# Side-chain changes in a minibinder against GINS protein PSF3

The target was the DNA replication complex GINS protein PSF3 from Chytridiomycetes.

Target sequence: MGDEYWDLDAILAEQQKLPSFFRMDVPGYGFLEGNLDVDLAANTRIELPYWLAEHLALNDYIDLELPKCFGHRVRNDLNASPTSVNLGSLCSYYYRFGVKIINLVVDAMLPDILADAFIARLPLIMDYTQTSRLRTDRSEFIYSLDETEKELYKTGHESVTAMAQWDQRKAVRIHTAEVLRRERTM

Starting binder sequence: MSEHGRRMYDRAMQLARELLEERARQAEETARNPDLTPRERQEEKLEVFQAFIDKSFQDIEEFGRM

All structures and effects on binding were computed rather than measured.

## Round 1: Ala12 to Ser and Glu43 to Gln

Ala12, in the binder's first helix, rested against target Met126, while Glu43, in the second, had no stable partner. In predicted binding, the changes improved on the starting design, and the variant became the parent sequence for further changes.

Ser12 kept the Met126 contact, Gln43 grazed target Asn103, and binder Arg39 gained contact with target Val106. Removing a negative charge may have suited this acidic target, although neither change was tested alone.

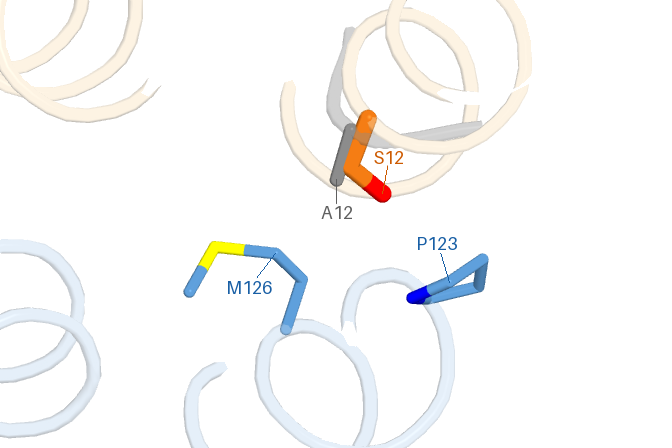
Ala12 to Ser beside target Pro123 and Met126, with the old side chain gray, the new one orange and target residues blue. Throughout, dashed lines are the polar contacts of just the one model drawn; the text follows the consensus of the predictions, so the two can differ.

## Round 2: Met8 to Leu and Gln42 to Ile

Met8, in the first helix, brushed target Gln130, Gly156, Ser159 and Val160. Gln42, in the second, lay against target Ile102 and Val106 and hydrogen-bonded to the backbone of Ile102, Val105 and Asp107. Compared with the parent sequence, the changes produced tighter predicted binding, and both were carried forward.

Leu8 settled against target Met126, Gly156 and Val160, while Ile42 traded the hydrogen bonds for contact with target Ala108. Binder Met1 and His4 reached target Ala164, and His4 hydrogen-bonded to target Asp167. Leucine plausibly fitted its nonpolar patch better than flexible methionine.

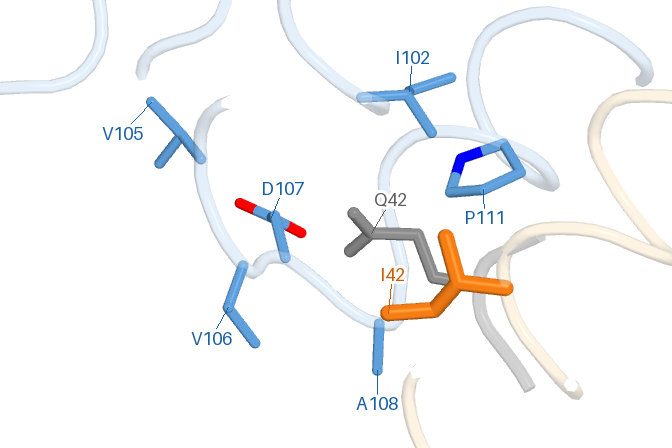
Gln42 to Ile near target Ile102, Val106, Asp107 and Ala108.

## Round 3: Leu8 to Asn and Ser12 to Thr

Binder Leu8 and Ser12 both contacted target Met126. Of the parent sequence and this variant, the parent was by far the better predicted binder.

Asn8 only skimmed target Gln130, whereas Thr12 kept Met126 and added target Pro123. A polar amide was probably a poor substitute for leucine on the nonpolar patch.

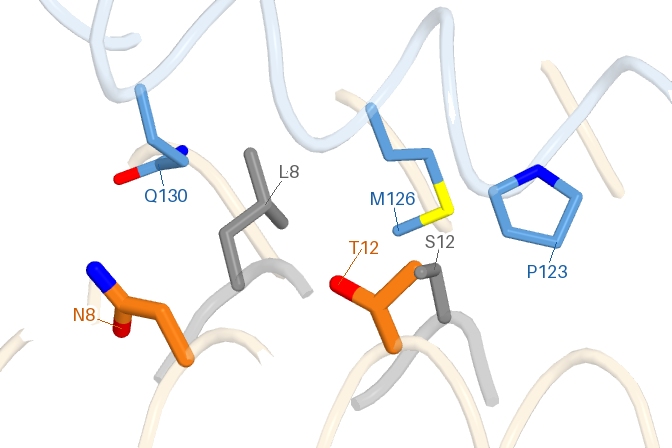
Leu8 to Asn and Ser12 to Thr near target Pro123, Met126 and Gln130, with the parent superimposed on the variant's pose.

## Round 4: Leu8 to Ile and Lys45 to Leu

Leu8 occupied the target's Met126 patch, and Lys45, in the second helix, lay along target Pro111 and formed a salt bridge with Asp112. The changes rendered the binder far less sticky in the model and were discarded.

The variant could not be placed reliably, leaving no contacts to interpret. Isoleucine's branching near the backbone and the missing positive charge were both possible causes.

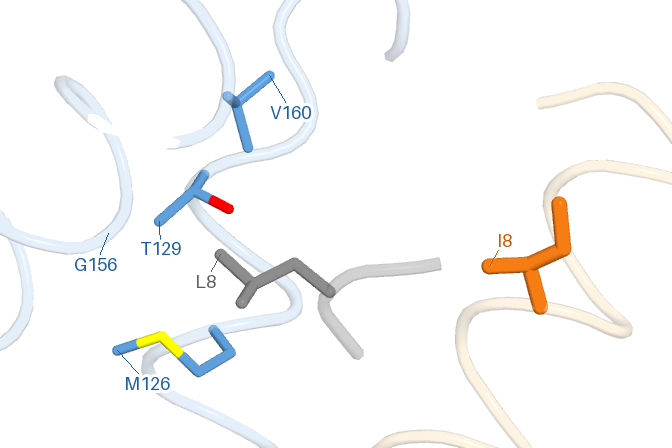
Leu8 to Ile near target Met126, Thr129, Gly156 and Val160, with the variant superimposed on the parent's pose.

## Round 5: Leu8 to Met and Leu20 to Ile

Leu8 met target Met126, Gly156 and Val160, and Leu20, farther along the first helix, met target Ile119. For predicted binding, the pair was a large step backward from the parent sequence.

Ile20 retained its partner, but Met8 lay against target Gln130 instead, and binder Met1 and His4 lost target Ala164. This suggested that shape mattered at position 8 as well as hydrophobicity.

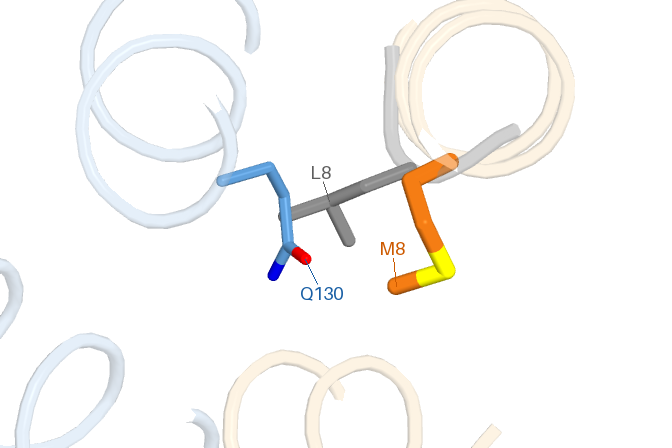
Leu8 to Met beside target Gln130, with the parent superimposed on the variant's pose.

## Round 6: Lys45 to Gly and Ser56 to Leu

In the second helix, Lys45 paired with target Asp112 and Ser56 touched target Phe118. Relative to the parent sequence, the changes gave much looser predicted binding.

Gly45 made no lasting contact. Leu56 added target Leu152, but binder Leu8 lost target Gly156 and Val160. Glycine removed a salt bridge and may have destabilized the helix, while the bulkier leucine may have disturbed nearby packing.

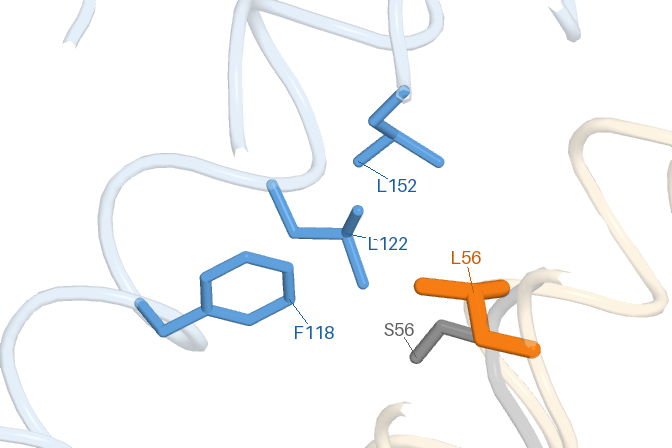
Ser56 to Leu among target Phe118, Leu122 and Leu152.

## Round 7: Arg23 to Thr and Phe49 to Tyr

Arg23, in the first helix, formed salt bridges with target Asp112 and Asp116. Phe49, in the second, sat in a pocket of target Tyr95, Val99, Leu114, Ala115 and Phe118. Of the two designs, the parent sequence was predicted to bind far better.

No dependable bound arrangement emerged. Threonine could not replace the charge pairing, and tyrosine may have brought a hydroxyl into nonpolar surroundings.

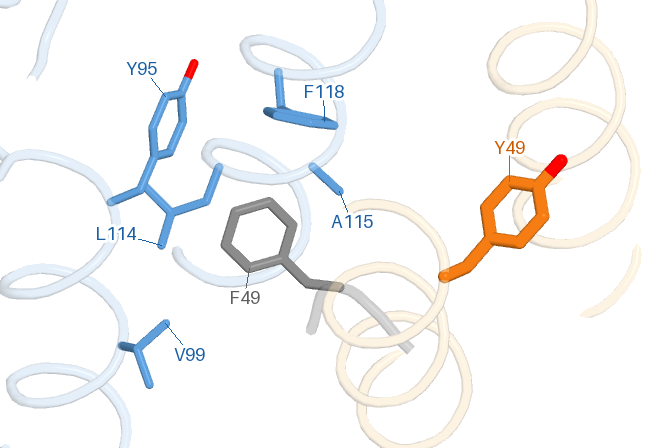
Phe49 to Tyr among target Tyr95, Val99, Leu114, Ala115 and Phe118, with the variant superimposed on the parent's pose.

## Round 8: Ser12 to Val and Phe49 to Trp

Ser12 adjoined target Met126, and Phe49 filled the target's Tyr95 pocket. These changes made the modelled binder much less adherent than the parent sequence.

Val12 added target Leu122, but Trp49 lost target Val99 and Phe118, and contacts at the binder's N-terminus rearranged. The indole ring was probably too large to sit as phenylalanine had.

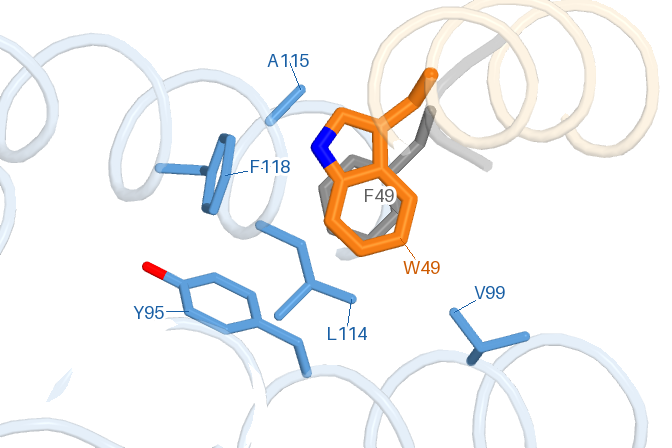
Phe49 to Trp among target Tyr95, Val99, Leu114, Ala115 and Phe118.

## Round 9: Gln43 to Met and Gln50 to Leu

These second-helix glutamines made only glancing contact with target Asn103 and Val99, respectively. In predicted binding, their replacement was neither a gain nor a loss, and the parent sequence was retained.

Met43 leaned on target Ile102, while Leu50 still only grazed Val99. Both positions seemed too peripheral for these nonpolar side chains to add much.

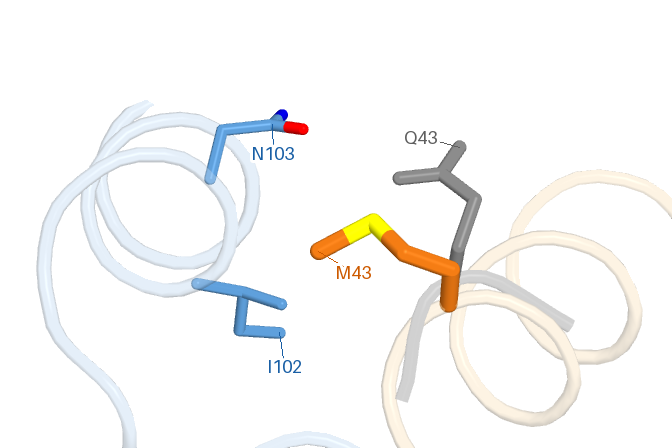
Gln43 to Met beside target Ile102 and Asn103.

## Round 10: Gln43 to His and Ile60 to Ser

Gln43 brushed target Asn103. Ile60, late in the second helix, contacted target Met126 and Thr155, with a backbone hydrogen bond to Ser159. Against the parent sequence, the changes produced far weaker predicted binding.

His43 had no stable partner, and Ser60 kept only Thr155. Serine likely left too little nonpolar surface to cover target Met126.

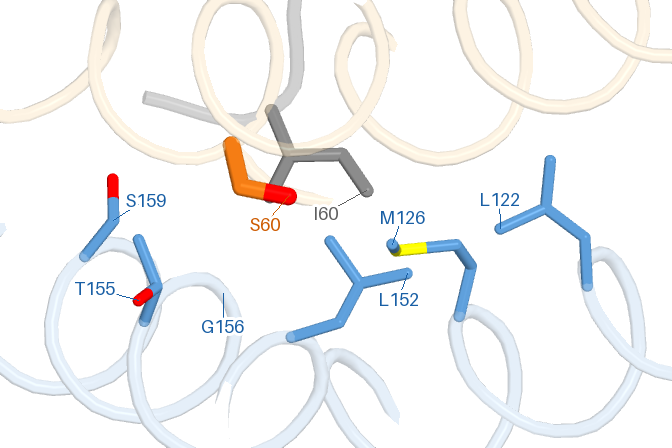
Ile60 to Ser near target Met126, Leu152, Thr155 and Ser159.

## Round 11: Tyr9 to Gln and Arg23 to Ala

In the first helix, Tyr9 lay across target Pro123 and Asp127, and Arg23 bridged target Asp112 and Asp116. Between variant and parent sequence, the prediction strongly favored the parent.

Neither new residue held a steady contact. Losing an aromatic surface and the salt bridges together probably accounted for the decline.

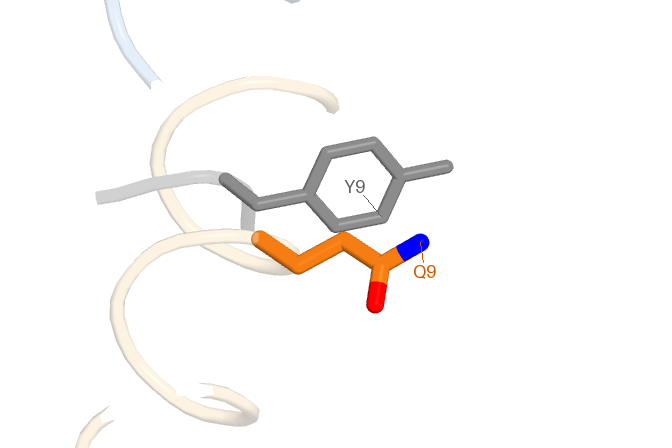
Tyr9 to Gln, with the parent superimposed on the variant's pose and no target residue near enough to draw.

## Round 12: Met1 to Arg and Tyr9 to Ser

Met1, in the N-terminal loop, touched target Ala164, and Tyr9 covered target Pro123 and Asp127. The changes left the binder less sticky than the parent sequence in the model.

Arg1 found no lasting partner, and Ser9 only skimmed target Pro123, Met126, Asp127 and Gln130. Serine appeared too short to replace the ring.

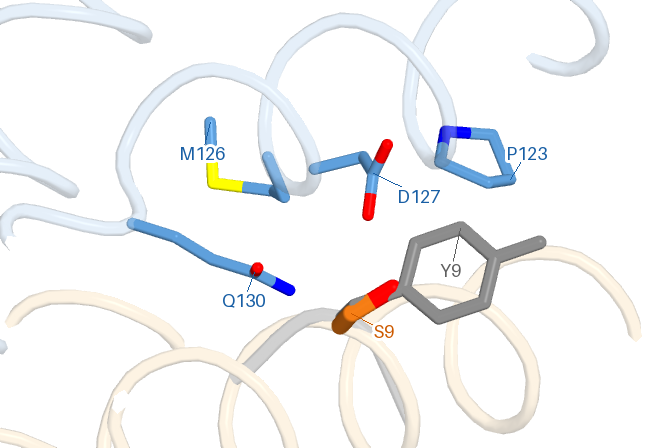
Tyr9 to Ser near target Pro123, Met126, Asp127 and Gln130.

## Round 13: Met13 to Tyr and Phe49 to Tyr

Met13, in the first helix, rested on target Pro123, and Phe49 occupied the target's Tyr95 pocket. For predicted binding, the pair was a major setback from the parent sequence.

Tyr13 scarcely reached Pro123, and Tyr49 stayed in the pocket but lost target Phe118. The added hydroxyl may have shifted the ring, although either change could have contributed.

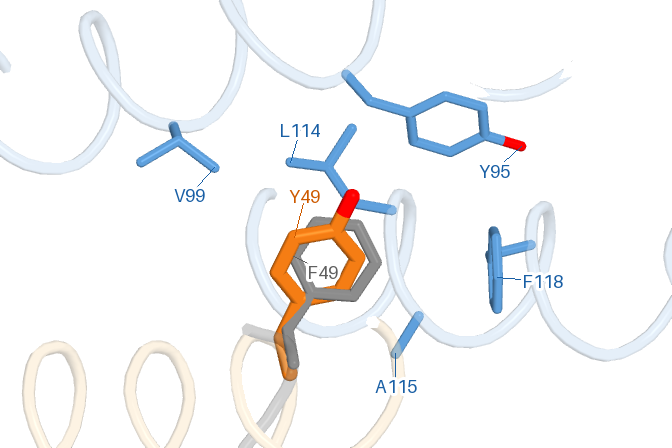
Phe49 to Tyr among target Tyr95, Val99, Leu114, Ala115 and Phe118.

## Round 14: His4 to Ala and Leu46 to Lys

His4, in the first helix, touched target Met163 and Ala164 and hydrogen-bonded to Asp167. Leu46, in the second, contacted target Val99 and Ile102. Compared with the parent sequence, the changes yielded tighter predicted binding, and both were carried forward.

Ala4 kept the nonpolar contacts without the hydrogen bond. Lys46 retained both partners and hydrogen-bonded to target Asn103, as did binder Gln43. Binder Arg23 exchanged its salt bridge with target Asp112 for a bond to that residue's backbone. Lysine's hydrocarbon stem plausibly stood in for leucine while its amine added a polar contact, but its contribution was not isolated.

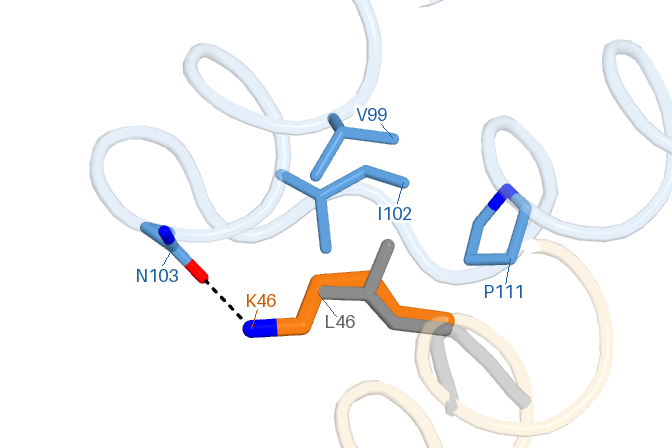
Leu46 to Lys near target Val99, Ile102, Asn103 and Pro111.

## Round 15: Met1 to Tyr and Arg7 to Phe

Met1 now lay against target Gln130, and Arg7, in the first helix, formed a salt bridge with target Asp167. Of the two designs, the better predicted binder was the parent sequence.

Tyr1 merely brushed Gln130, Phe7 had no stable contact, and binder Arg39 lost its hydrogen bond to the backbone of target Asn103. Removal of the charge pair was a likely cost.

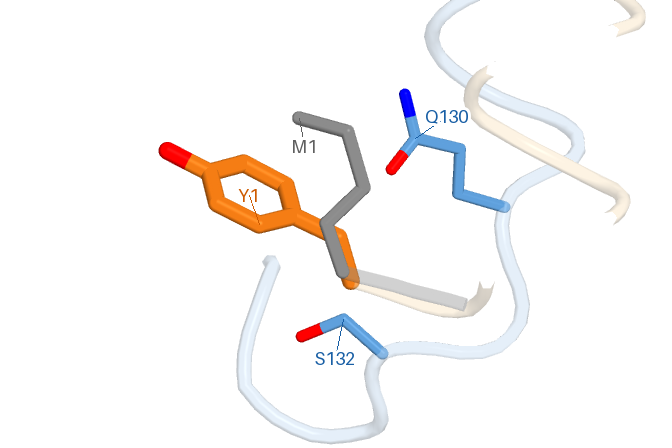
Met1 to Tyr beside target Gln130 and Ser132.

## Round 16: Gln50 to Phe and Phe52 to Tyr

In the second helix, Gln50 now rested on target Val99 and Phe52 on target Ile119. The changes were predicted to make the binder less adherent than the parent sequence.

Both contacts persisted and Tyr52 added target Ala115, while binder Phe57 lost target Thr148. These contacts did not clearly explain the result.

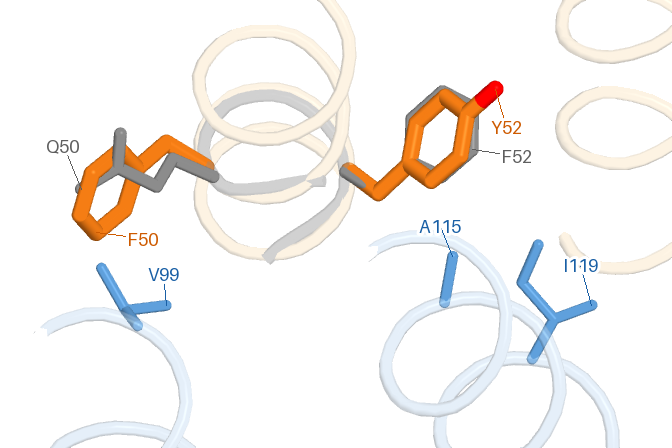
Gln50 to Phe and Phe52 to Tyr near target Val99, Ala115 and Ile119.

## Round 17: Leu8 to His and Phe49 to Tyr

Leu8 sat on the target's Met126 patch and Phe49 in its Tyr95 pocket. In predicted binding, their replacement was a large step down from the parent sequence.

The variant's placement was too uncertain to assign contacts. Introducing polar groups at both nonpolar sites was the probable cause.

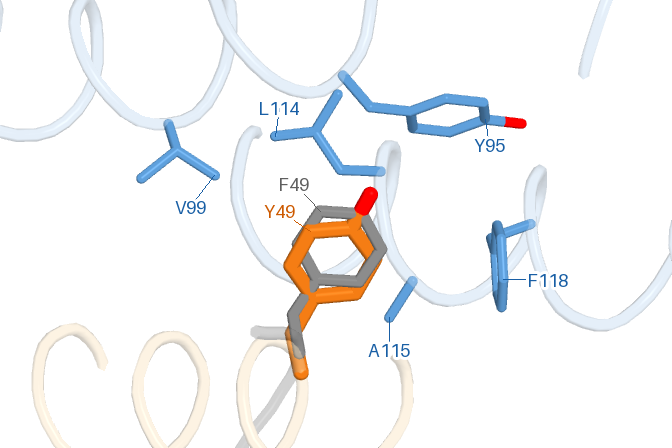
Phe49 to Tyr among target Tyr95, Val99, Leu114, Ala115 and Phe118, with the variant superimposed on the parent's pose.

## Round 18: Leu20 to Lys and Glu61 to Asp

Leu20 contacted target Ile119, and Glu61, late in the second helix, contacted target Thr155. The changes gave predicted binding about equivalent to that of the parent sequence and were not kept.

Lys20 still lay against Ile119, presumably through its hydrocarbon stem. The shorter Asp61 only grazed target Thr155 and Ser159, suggesting that the original contact contributed little.

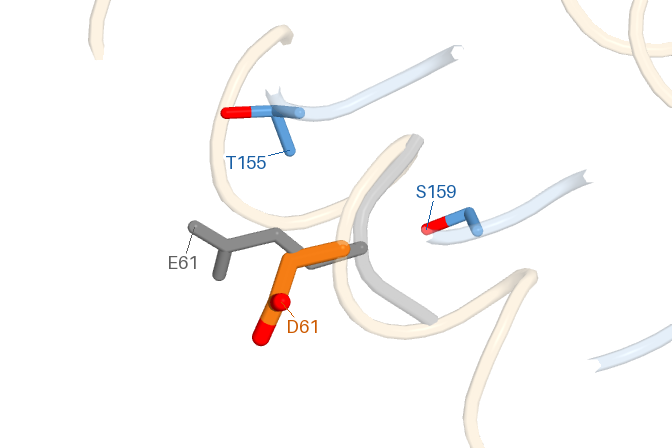
Glu61 to Asp beside target Thr155 and Ser159.

## The final design and what the predictions favored

The best design came from round 14 and carried His4 to Ala, Met8 to Leu, Ala12 to Ser, Gln42 to Ile, Glu43 to Gln and Leu46 to Lys. It was predicted to bind far better than the starting design, with a confidently modelled interface.

Final binder sequence: MSEAGRRLYDRSMQLARELLEERARQAEETARNPDLTPRERIQEKKEVFQAFIDKSFQDIEEFGRM

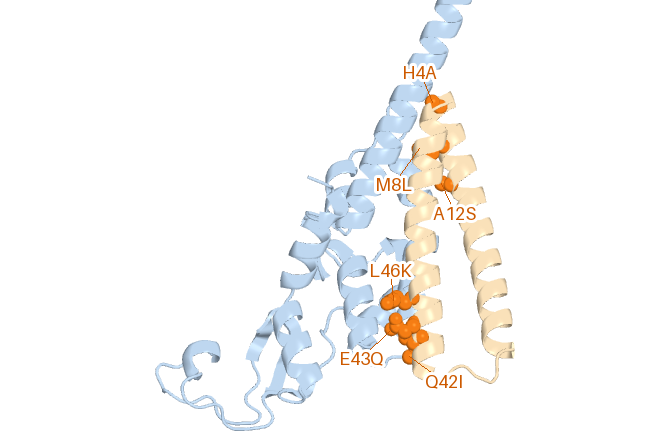
The final complex, with the target pale blue, the binder pale orange and side chains that differ from the start as orange spheres.

Because changes came in pairs, preferences at single positions remained inferences. The predictions most consistently favored two nonpolar binder anchors: leucine at position 8, against target Met126, Gly156 and Val160, and phenylalanine at 49, among target Tyr95, Val99, Leu114, Ala115 and Phe118. Binder Tyr9 and Ile60 appeared to support them by covering target Pro123 and Met126.

Around this core, the predictions favored positive side chains at binder positions 7, 23 and 45, facing target Asp167, Asp116 and Asp112, respectively, and lysine at 46 beside target Asn103. Small residues sufficed at binder positions 4, 12 and 56, while 20, 43, 50 and 61 tolerated some substitutions. The predictions disfavored removing the positive charges, shrinking positions 9 or 60 to polar residues, placing Asn, His, Ile or Met at 8, and adding a hydroxyl or a larger ring at 49.